# A Minibinder on the Brucella DUF1801 Domain-Containing Protein

The surface covered by the binder has an aromatic center and a charged rim. Phenylalanines from strands, a helix and a loop form the greasy middle, while arginines, lysines and a few glutamates surround it. The target is a DUF1801 domain-containing protein from Brucella, and the binder is a 91-residue minibinder. All structures and binding effects described here are computed estimates, and only experiments could confirm them.

Target sequence: MSSIKVDALLEGVREFHNEQFDTVQRLREMVLASGDPVREHVKFGGILFSARADFCGIFSFKDHLNLEFSHGATFLDPYGLLRGAGSLRRHIRLQQFSDIESKHVSYYIRIARQIADH

Starting binder sequence: MPTEEEKARVRDAFYTLRSHLARILRTIREDGEAPDDEELREFKRGAVDFERATGVSGIRLVKIWLDQGQAAARRVASEAGAPFLSFDDLD

Predicted structure:
Amino acid sequence: MSSIKVDALLEGVREFHNEQFDTVQRLREMVLASGDPVREHVKFGGILFSARADFCGIFSFKDHLNLEFSHGATFLDPYGLLRGAGSLRRHIRLQQFSDIESKHVSYYIRIARQIADH
Amino acid sequence: MPTEEEKARVRDAFYTLRSHLARILRTIREDGEAPDDEELREFKRGAVDFERATGVSGIRLVKIWLDQGQAAARRVASEAGAPFLSFDDLD
């Protein structure tokens, strides 16, 4: 489901961070496809995704994206890519479209969705 | 009279500052935790870059917003040539 607020956020990414736009859209598609239902909404200038509660988010910065996981501290992290110092929240930093494959994004989204189901 | 390119640079500098502020606010308000060193460094850098782009302190702008709200912050943003700027989605 695409809301007016999500469309406006995406248009902002196109205008101000055009190089990130395809990456944001692919990440969004992957998270929405991770299960049924996954809902999306805009908060704090990014796209948050929820099942029972928020579990994942996409946040655009000047030179990278953060793909954020609300409970990332609990993940098995075989690739060592999770960043963050908080008690639960972690993220991976994406700087270009090819990072989706090279940083194993599909694995992190799958485990994030599995944990969110509980 | 500022060009469209100059306006875009000011918008970019503001959205960068706001993105880093939003991250800090999530940590404080939703996690109940102090921001870490990376979050603070990125926010400080964004505030300096905003000042370089506009002549107005990004720290001052954020403090006025926190203390006095969006209407007061908008007056300061107008001094920076950016009356379109808003923090409303961070509340």
């Amino acid at each position: 489901m695409s809301s007016i607020k999500v469309d406006a956020l995406l248009e902002g990414v196109r205008e101000f961070h055009n190089e990130q736009f395809d990456t944001v859209q692919r990440l969004r598609e992957m998270v929405l496809a991770s299960g049924d239902p996954v809902r999306e909404h805009v908060k704090f200038g990014g796209i948050l995704f929820s099942a029972r509660a928020d579990f994942c988010g996409i946040f655009s910065f000047k030179d990278h994206l953060n793909l954020e996981f609300s409970h990332g501290a609990t993940f098995l992290d075989p690739y060592g890519l999770l960043r963050g110092a908080g008690s639960l929240r972690r993220h991976i930093r994406l700087q270009q479209f090819s990072d989706i494959e090279s940083k194993h994004v599909s694995y992190y989204i799958r485990i994030a969705r599995q944990i969110a189901d509980h | 009279m500022p060009t469209e390119e100059e306006k875009a640079r000011v918008r970019d500098a503001f959205y960068t500052l706001r993105s880093h502020l939003a991250r800090i606010l999530r940590t404080i308000r939703e996690d109940g935790e102090a921001p870490d060193d990376e979050e603070l460094r990125e926010f400080k850098r964004g505030a300096v870059d905003f000042e370089r782009a506009t002549g107005v302190s990004g720290i001052r702008l954020v403090k006025i917003w926190l203390d006095q709200g969006q209407a007061a912050a908008r007056r300061v943003a107008s001094e920076a040539g950016a009356p379109f700027l808003s923090f409303d989605d961070l509340d």

In the starting model, the binder's first helix crossed the aromatic patch. Its Tyr15 packed on target Phe16, Ser19 and His20 on Phe61, and Ala22 on Phe44. Arg26 lay on Phe44 and Phe59 and formed a salt bridge with Glu68. Around the rim, binder acids faced target bases: Asp12 met Lys62, Glu30 met Lys43, Asp31 met Arg89, Glu38 met Arg83 and Arg93, and Glu42 met Arg93. In the loop after the helix, Glu33 hydrogen-bonded to Ser87. This design was the first baseline.

## S19Q with D89S

This variant changed Ser19, in the first helix, to Gln and Asp89, near the C-terminus, to Ser. Predicted affinity was about the same, so the baseline stayed. Ser19 had hydrogen-bonded to the backbone of target Ser60 and packed on Phe61. Gln19 kept both contacts and added Gly45, but binder Leu90 lost its packing on Phe44. Residue 89 touched the target only lightly either way. The new contacts may simply have offset the lost one.

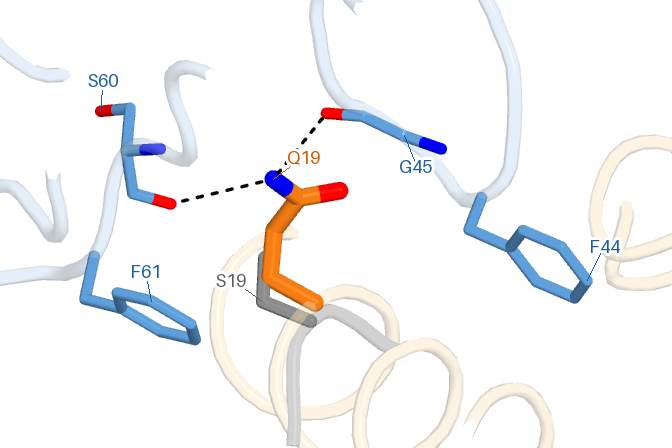
Close-up of S19Q with the old side chain in gray, the new one in orange and target residues Phe44, Gly45, Ser60 and Phe61 in blue. Each close-up shows one of several predicted models, with close polar atoms joined by dashes; the discussion ignores those that don't recur across predictions.

## Y15W with S19A

Here two first-helix residues changed together, Tyr15 to Trp and Ser19 to Ala. The pair was expected to help, and it became the new baseline. Tyr15 had packed on target Phe16 alone; Trp15 reached Gly12, Phe16 and His17, and hydrogen-bonded to His17. Ala19 gave up the bond to the Ser60 backbone but still packed on Phe61. The larger aromatic surface of Trp probably suited this patch, though the two substitutions were not separated.

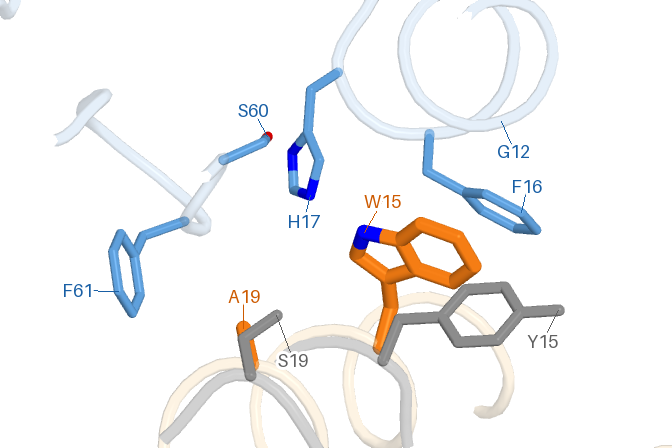
Close-up of Y15W and S19A with target residues Gly12, Phe16, His17, Ser60 and Phe61.

## D31N with E33K

This variant replaced Asp31, near the end of the first helix, with Asn and Glu33, in the following loop, with Lys. Predicted affinity decreased sharply, and the baseline was retained. Asp31 had paired with target Arg89, and Glu33 had hydrogen-bonded to the side chain and backbone of Ser87. The model placed neither new residue reliably, so no replacement contacts can be described. Losing two acids beside a basic rim is a plausible cause, but the shares of the two are unknown.

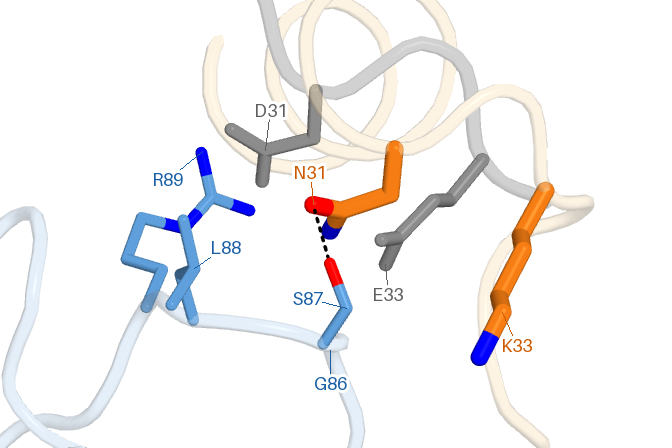
Close-up of D31N and E33K with target residues Gly86, Ser87, Leu88 and Arg89.

## T16R with E33D

Thr16, on the first helix, became Arg, and Glu33 became the shorter Asp. The variant was expected to hurt binding badly and was set aside. Thr16 had packed on target Lys62, while Glu33 held Ser87. Again the interface could not be modelled with confidence. Arg16 would bring positive charge toward a lysine, which may have contributed, but the effect of E33D cannot be told apart.

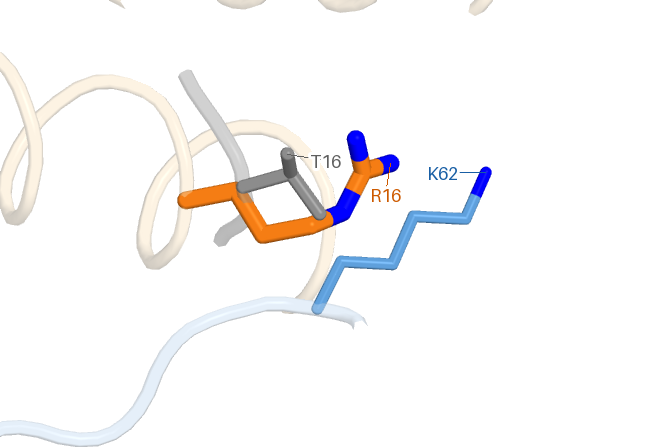
Close-up of T16R with target residue Lys62.

## R26I

A single substitution exchanged Arg26, in the middle of the interface, for Ile. Predicted affinity decreased, and the baseline did not change. Ile26 still packed on target Phe44, Phe59 and Arg89, but it could not form the salt bridge with Glu68. Binder Arg23 took over that pairing and gave up its packing on Phe61, and Asp12 lost its bridge to Lys62. Position 26 thus seems to need charge as well as greasy bulk.

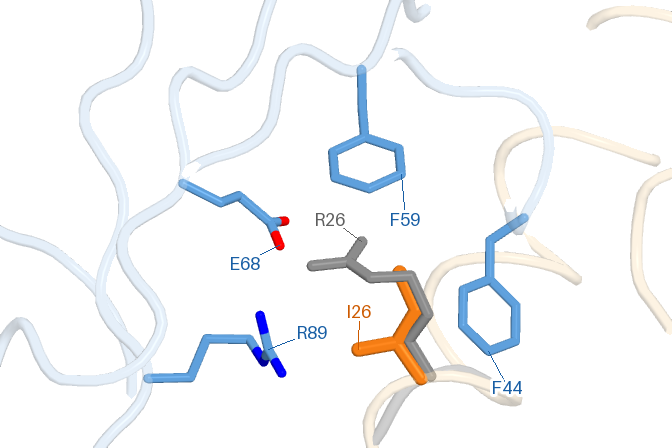
Close-up of R26I with target residues Phe44, Phe59, Glu68 and Arg89.

## D12A with R45E

Asp12, on the first helix, became Ala, while Arg45, on the second, became Glu. This combination was expected to help and was carried forward. Asp12 had formed a salt bridge with target Lys62; Ala12 packed on Phe16 instead, and binder Asp49 took over the lysine. Residue 45 had no steady contact before or after. The small, nonpolar Ala may fit better beside Phe16, but the contacts do not show what R45E contributed.

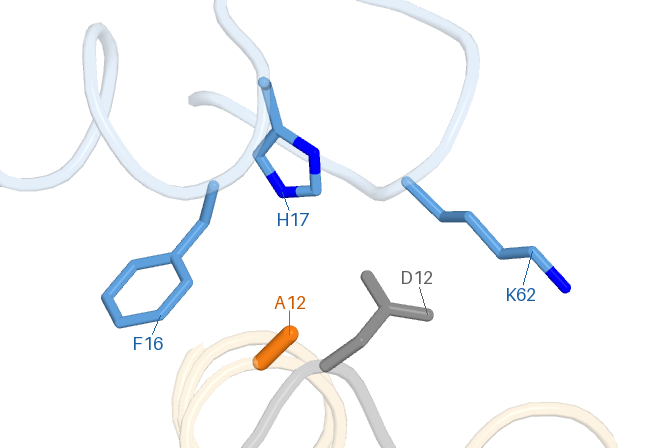
Close-up of D12A with target residues Phe16, His17 and Lys62.

## D31N with D36P

D31N returned, now beside a change of loop residue Asp36 to Pro. Predicted affinity fell by a large margin, leaving the baseline in place. Asn31 made only faint contact with target Gly86 and Ser87, losing the bridge to Arg89. Pro36 still packed on Ala85 but lost Asp36's hydrogen bond to that residue's backbone. Glu30 also lost its bridge to Lys43. Pro has no side-chain group to replace the lost bond, which may explain part of the drop.

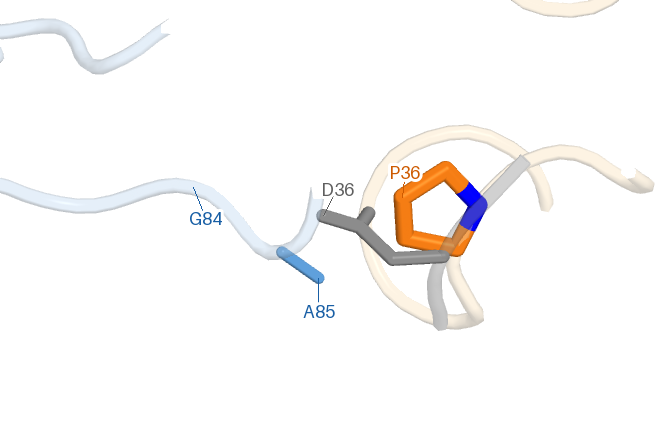
Close-up of D36P with target residues Gly84 and Ala85.

## E42M with D49G

Two acids on the second helix were removed, Glu42 for Met and Asp49 for Gly. The variant was expected to hurt, and the baseline held. Glu42 had paired with target Arg93 and Asp49 with Lys62. Met42 packed on Phe61 and His64 instead, Gly49 made no steady contact, and binder Glu38 picked up Arg93. The added packing apparently did not repay the lost charge pairs.

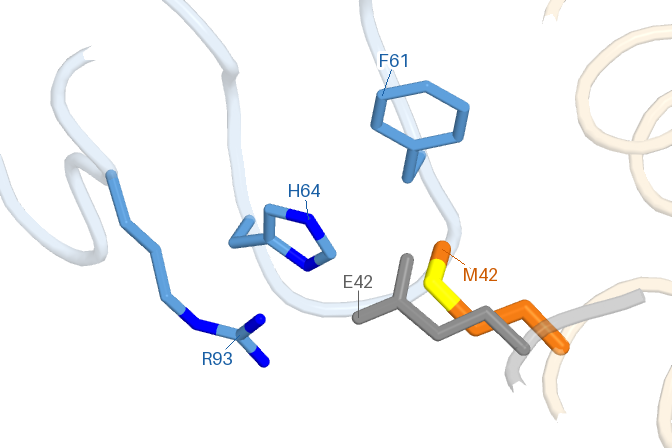
Close-up of E42M with target residues Phe61, His64 and Arg93.

## R26Q with E42Q

Arg26 and Glu42 both became Gln, which is polar but uncharged. Predicted affinity decreased, and the variant was not adopted. Gln26 kept its packing on target Phe44 and Arg89 but lost the bridge to Glu68, which Arg23 took up. Gln42 had no steady contact in place of the bridge to Arg93. The loss of charge at both positions is the likely reason, though this pair alone cannot divide it.

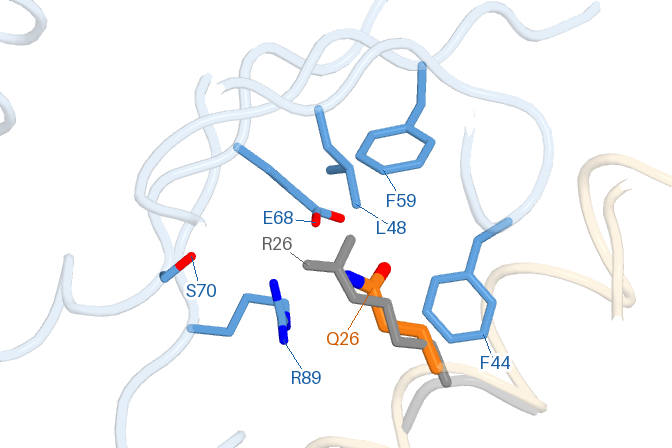
Close-up of R26Q with target residues Phe44, Leu48, Phe59, Glu68, Ser70 and Arg89.

## R26N with D31I

Arg26 became the short, polar Asn, and Asp31 the greasy Ile. This was expected to hurt binding severely, so the baseline remained. Asn26 packed only on target Phe44. Ile31 packed on Arg89 without the former salt bridge, although binder Thr27 gained a hydrogen bond there. Arg23 again reached Glu68. Two charges and much of Arg26's reach were gone, a reasonable but unseparated explanation.

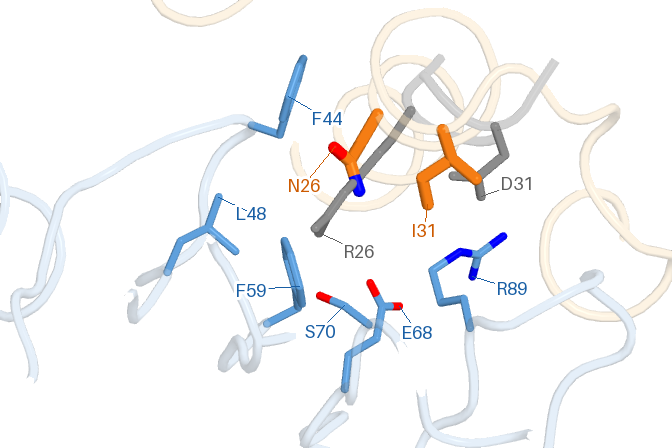
Close-up of R26N and D31I with target residues Phe44, Leu48, Phe59, Glu68, Ser70 and Arg89.

## E42Q

This variant tested E42Q alone. Predicted affinity decreased, so the baseline was kept. Gln42 is close to Glu in size but has no charge, and it only grazed target His64 and Arg93 where Glu42 had formed a salt bridge with Arg93. Binder Arg11 also lost its bridge to Glu15. With no second substitution to blame, the result suggests that negative charge at position 42 matters.

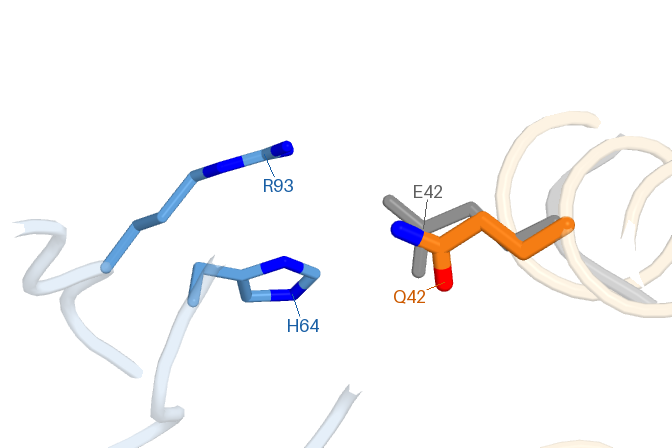
Close-up of E42Q with target residues His64 and Arg93.

## W15L with A19S

Trp15 became Leu, and Ala19 reverted to Ser. The pair was expected to hurt and was dropped. Trp15 had spread over target Gly12, Val13, Phe16, His17 and Ser60, whereas Leu15 packed on Phe16 alone. Ser19 regained the hydrogen bond to the Ser60 backbone and kept Phe61. That bond evidently did not compensate for the other changes, and the smaller, non-aromatic Leu is the likelier weakness.

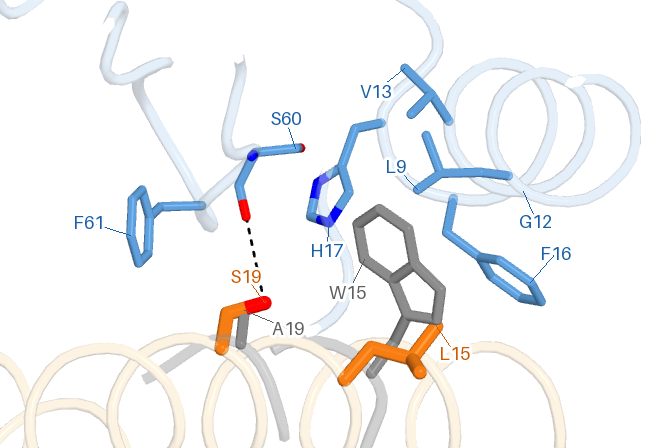
Close-up of W15L and A19S with target residues Leu9, Gly12, Val13, Phe16, His17, Ser60 and Phe61.

## T16D

Thr16 alone became Asp. Predicted affinity increased, and the variant became the baseline. Thr16 had made only light contact with target His17 and Lys62. Asp16 hydrogen-bonded to His17 and packed on Lys62, and neighboring Trp15 gained packing on Leu9. A negative side chain probably suits the positive charge of Lys62.

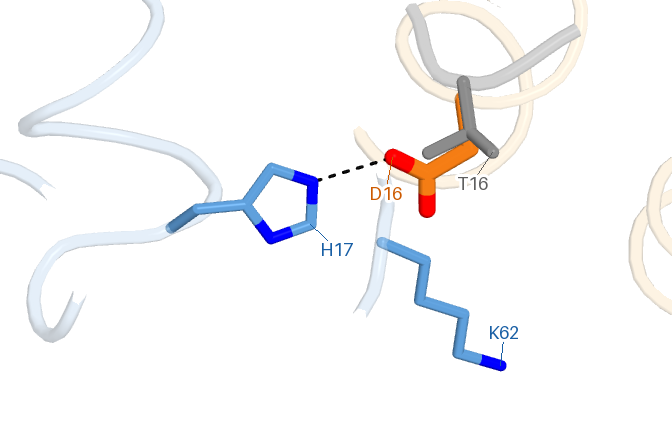
Close-up of T16D with target residues His17 and Lys62.

## D16E with E33W

Asp16 was lengthened to Glu, and Glu33 became Trp. Predicted affinity decreased, and the baseline stood. Glu16 kept the bond to target His17, still packed on Lys62, and added Phe61 and a bond to the Lys62 backbone. Trp33 packed on Gly86 and Ser87 but lost both hydrogen bonds to Ser87. Since position 16 gained contacts, the lost bonds at 33 are the more likely problem, though this was not isolated.

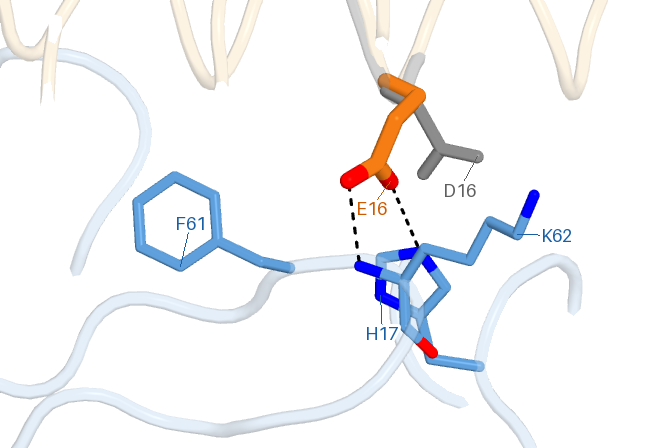
Close-up of D16E with target residues His17, Phe61 and Lys62.

## D31N with S86D

D31N appeared once more, this time with Ser86, in the C-terminal loop, changed to Asp. This variant was expected to help and became the baseline. Asn31 replaced the salt bridge to target Arg89 with a hydrogen bond. Binder Thr27 also bonded to Arg89, and Glu39 formed a new salt bridge with it. Residue 86 had no steady contact in either form, so its role is unclear. Glu39 may have made the charge at position 31 less necessary.

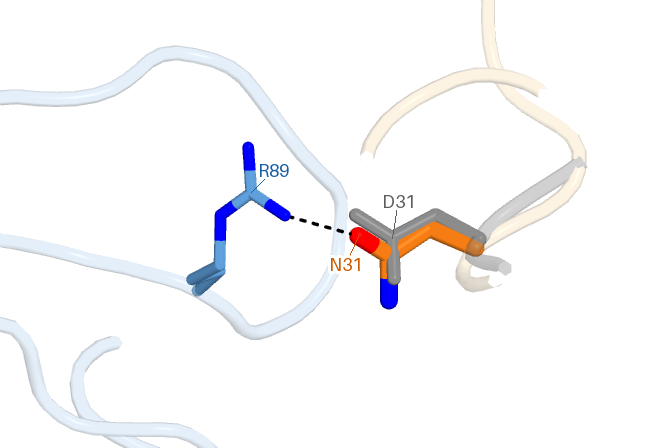
Close-up of D31N with target residue Arg89.

## L25N with R26M

Leu25 became Asn, and Arg26 became Met, long and greasy but uncharged. The pair was expected to hurt, and the baseline was unchanged. Asn25 gained packing on target Phe44, and Met26 stayed on Phe44 and Phe59. Arg23 took the bridge to Glu68, but Arg11 lost its bridge to Glu15. Met's lack of charge is a likely factor, with L25N as a possible second one.

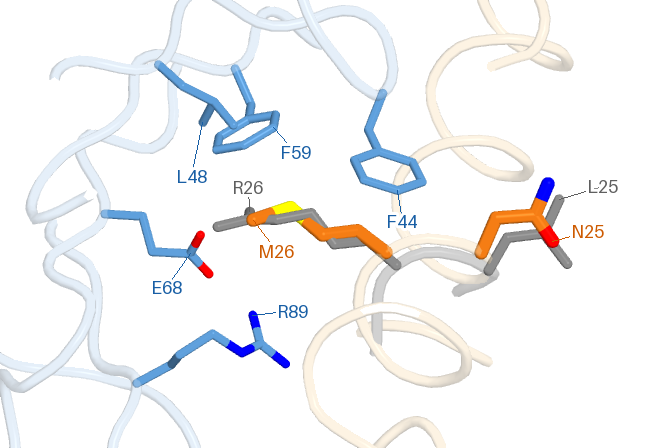
Close-up of L25N and R26M with target residues Phe44, Leu48, Phe59, Glu68 and Arg89.

## A19M with L90Y

Ala19 became the bulkier Met, and Leu90, near the C-terminus, became Tyr. Predicted affinity decreased, and the variant was rejected. Met19 packed on target Gly45, Phe59 and Phe61, more than Ala19 had touched. Tyr90 packed on Gly45 but lost the backbone-to-backbone hydrogen bond that Leu90 had made with Phe44, and Arg11 lost its bridge to Glu15. The extra packing did not bring a predicted gain, and the contacts do not settle which substitution was at fault.

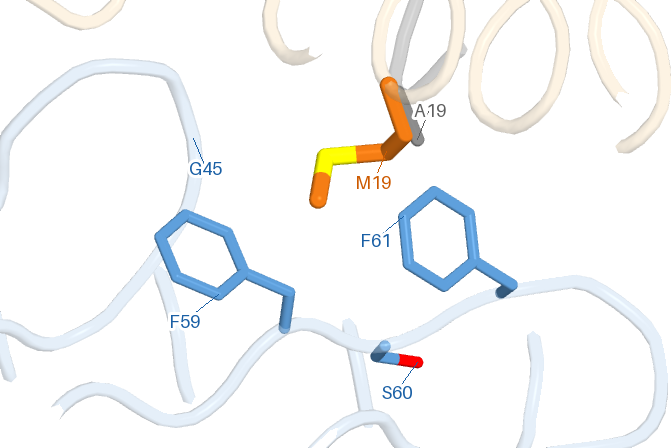
Close-up of A19M with target residues Gly45, Phe59, Ser60 and Phe61.

## The best design

The best design overall was the D31N with S86D variant, which also carried D12A, Y15W, T16D, S19A and R45E. Its predicted affinity was far better than that of the starting design.

Final binder sequence: MPTEEEKARVRAAFWDLRAHLARILRTIRENGEAPDDEELREFKEGAVDFERATGVSGIRLVKIWLDQGQAAARRVASEAGAPFLDFDDLD

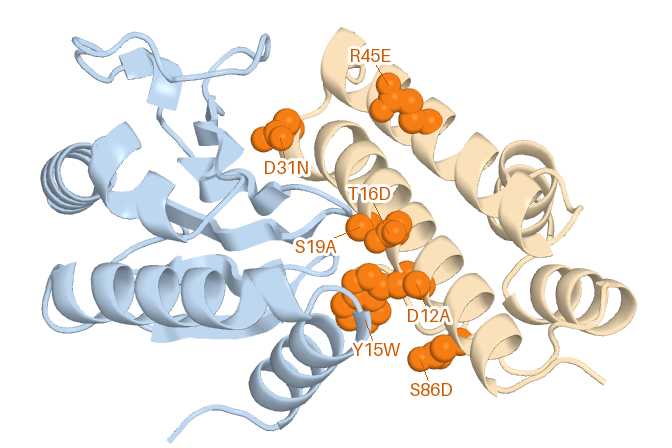
The whole final complex, with the target in pale blue, the binder in pale orange and the side chains that differ from the start as orange spheres.

## What this target wants from a binder

The predictions favor a first helix that lays a broad aromatic side chain at position 15 over Phe16 and its neighbors, with small Ala residues at 12 and 19. Trp15 and both alanines arrived in pairs, so their separate values remain uncertain. Bulkier residues at 19 gave more contacts but no predicted gain.

Position 26 calls for Arg, which can lie on Phe44 and Phe59 while pairing with Glu68. Ile alone was predicted to be worse, and Gln, Asn and Met also fared worse in pairs. Position 42 calls for Glu facing Arg93, since even the similar Gln was predicted to weaken binding. Asp at 16, beside His17 and Lys62, has the support of a single substitution, whereas Arg there fell in a badly ranked pair.

In the loop, the predictions favor keeping Glu33 on Ser87 and Asp36 on the Ala85 backbone, although their replacements were tested only in pairs. Position 31 depends on its surroundings: Asn fared badly in two pairs but well with S86D, when Glu39 also reached Arg89.

Above all, the predictions warn against trading a charge pair at the rim for extra greasy contact, and against judging a substitution by its number of contacts alone.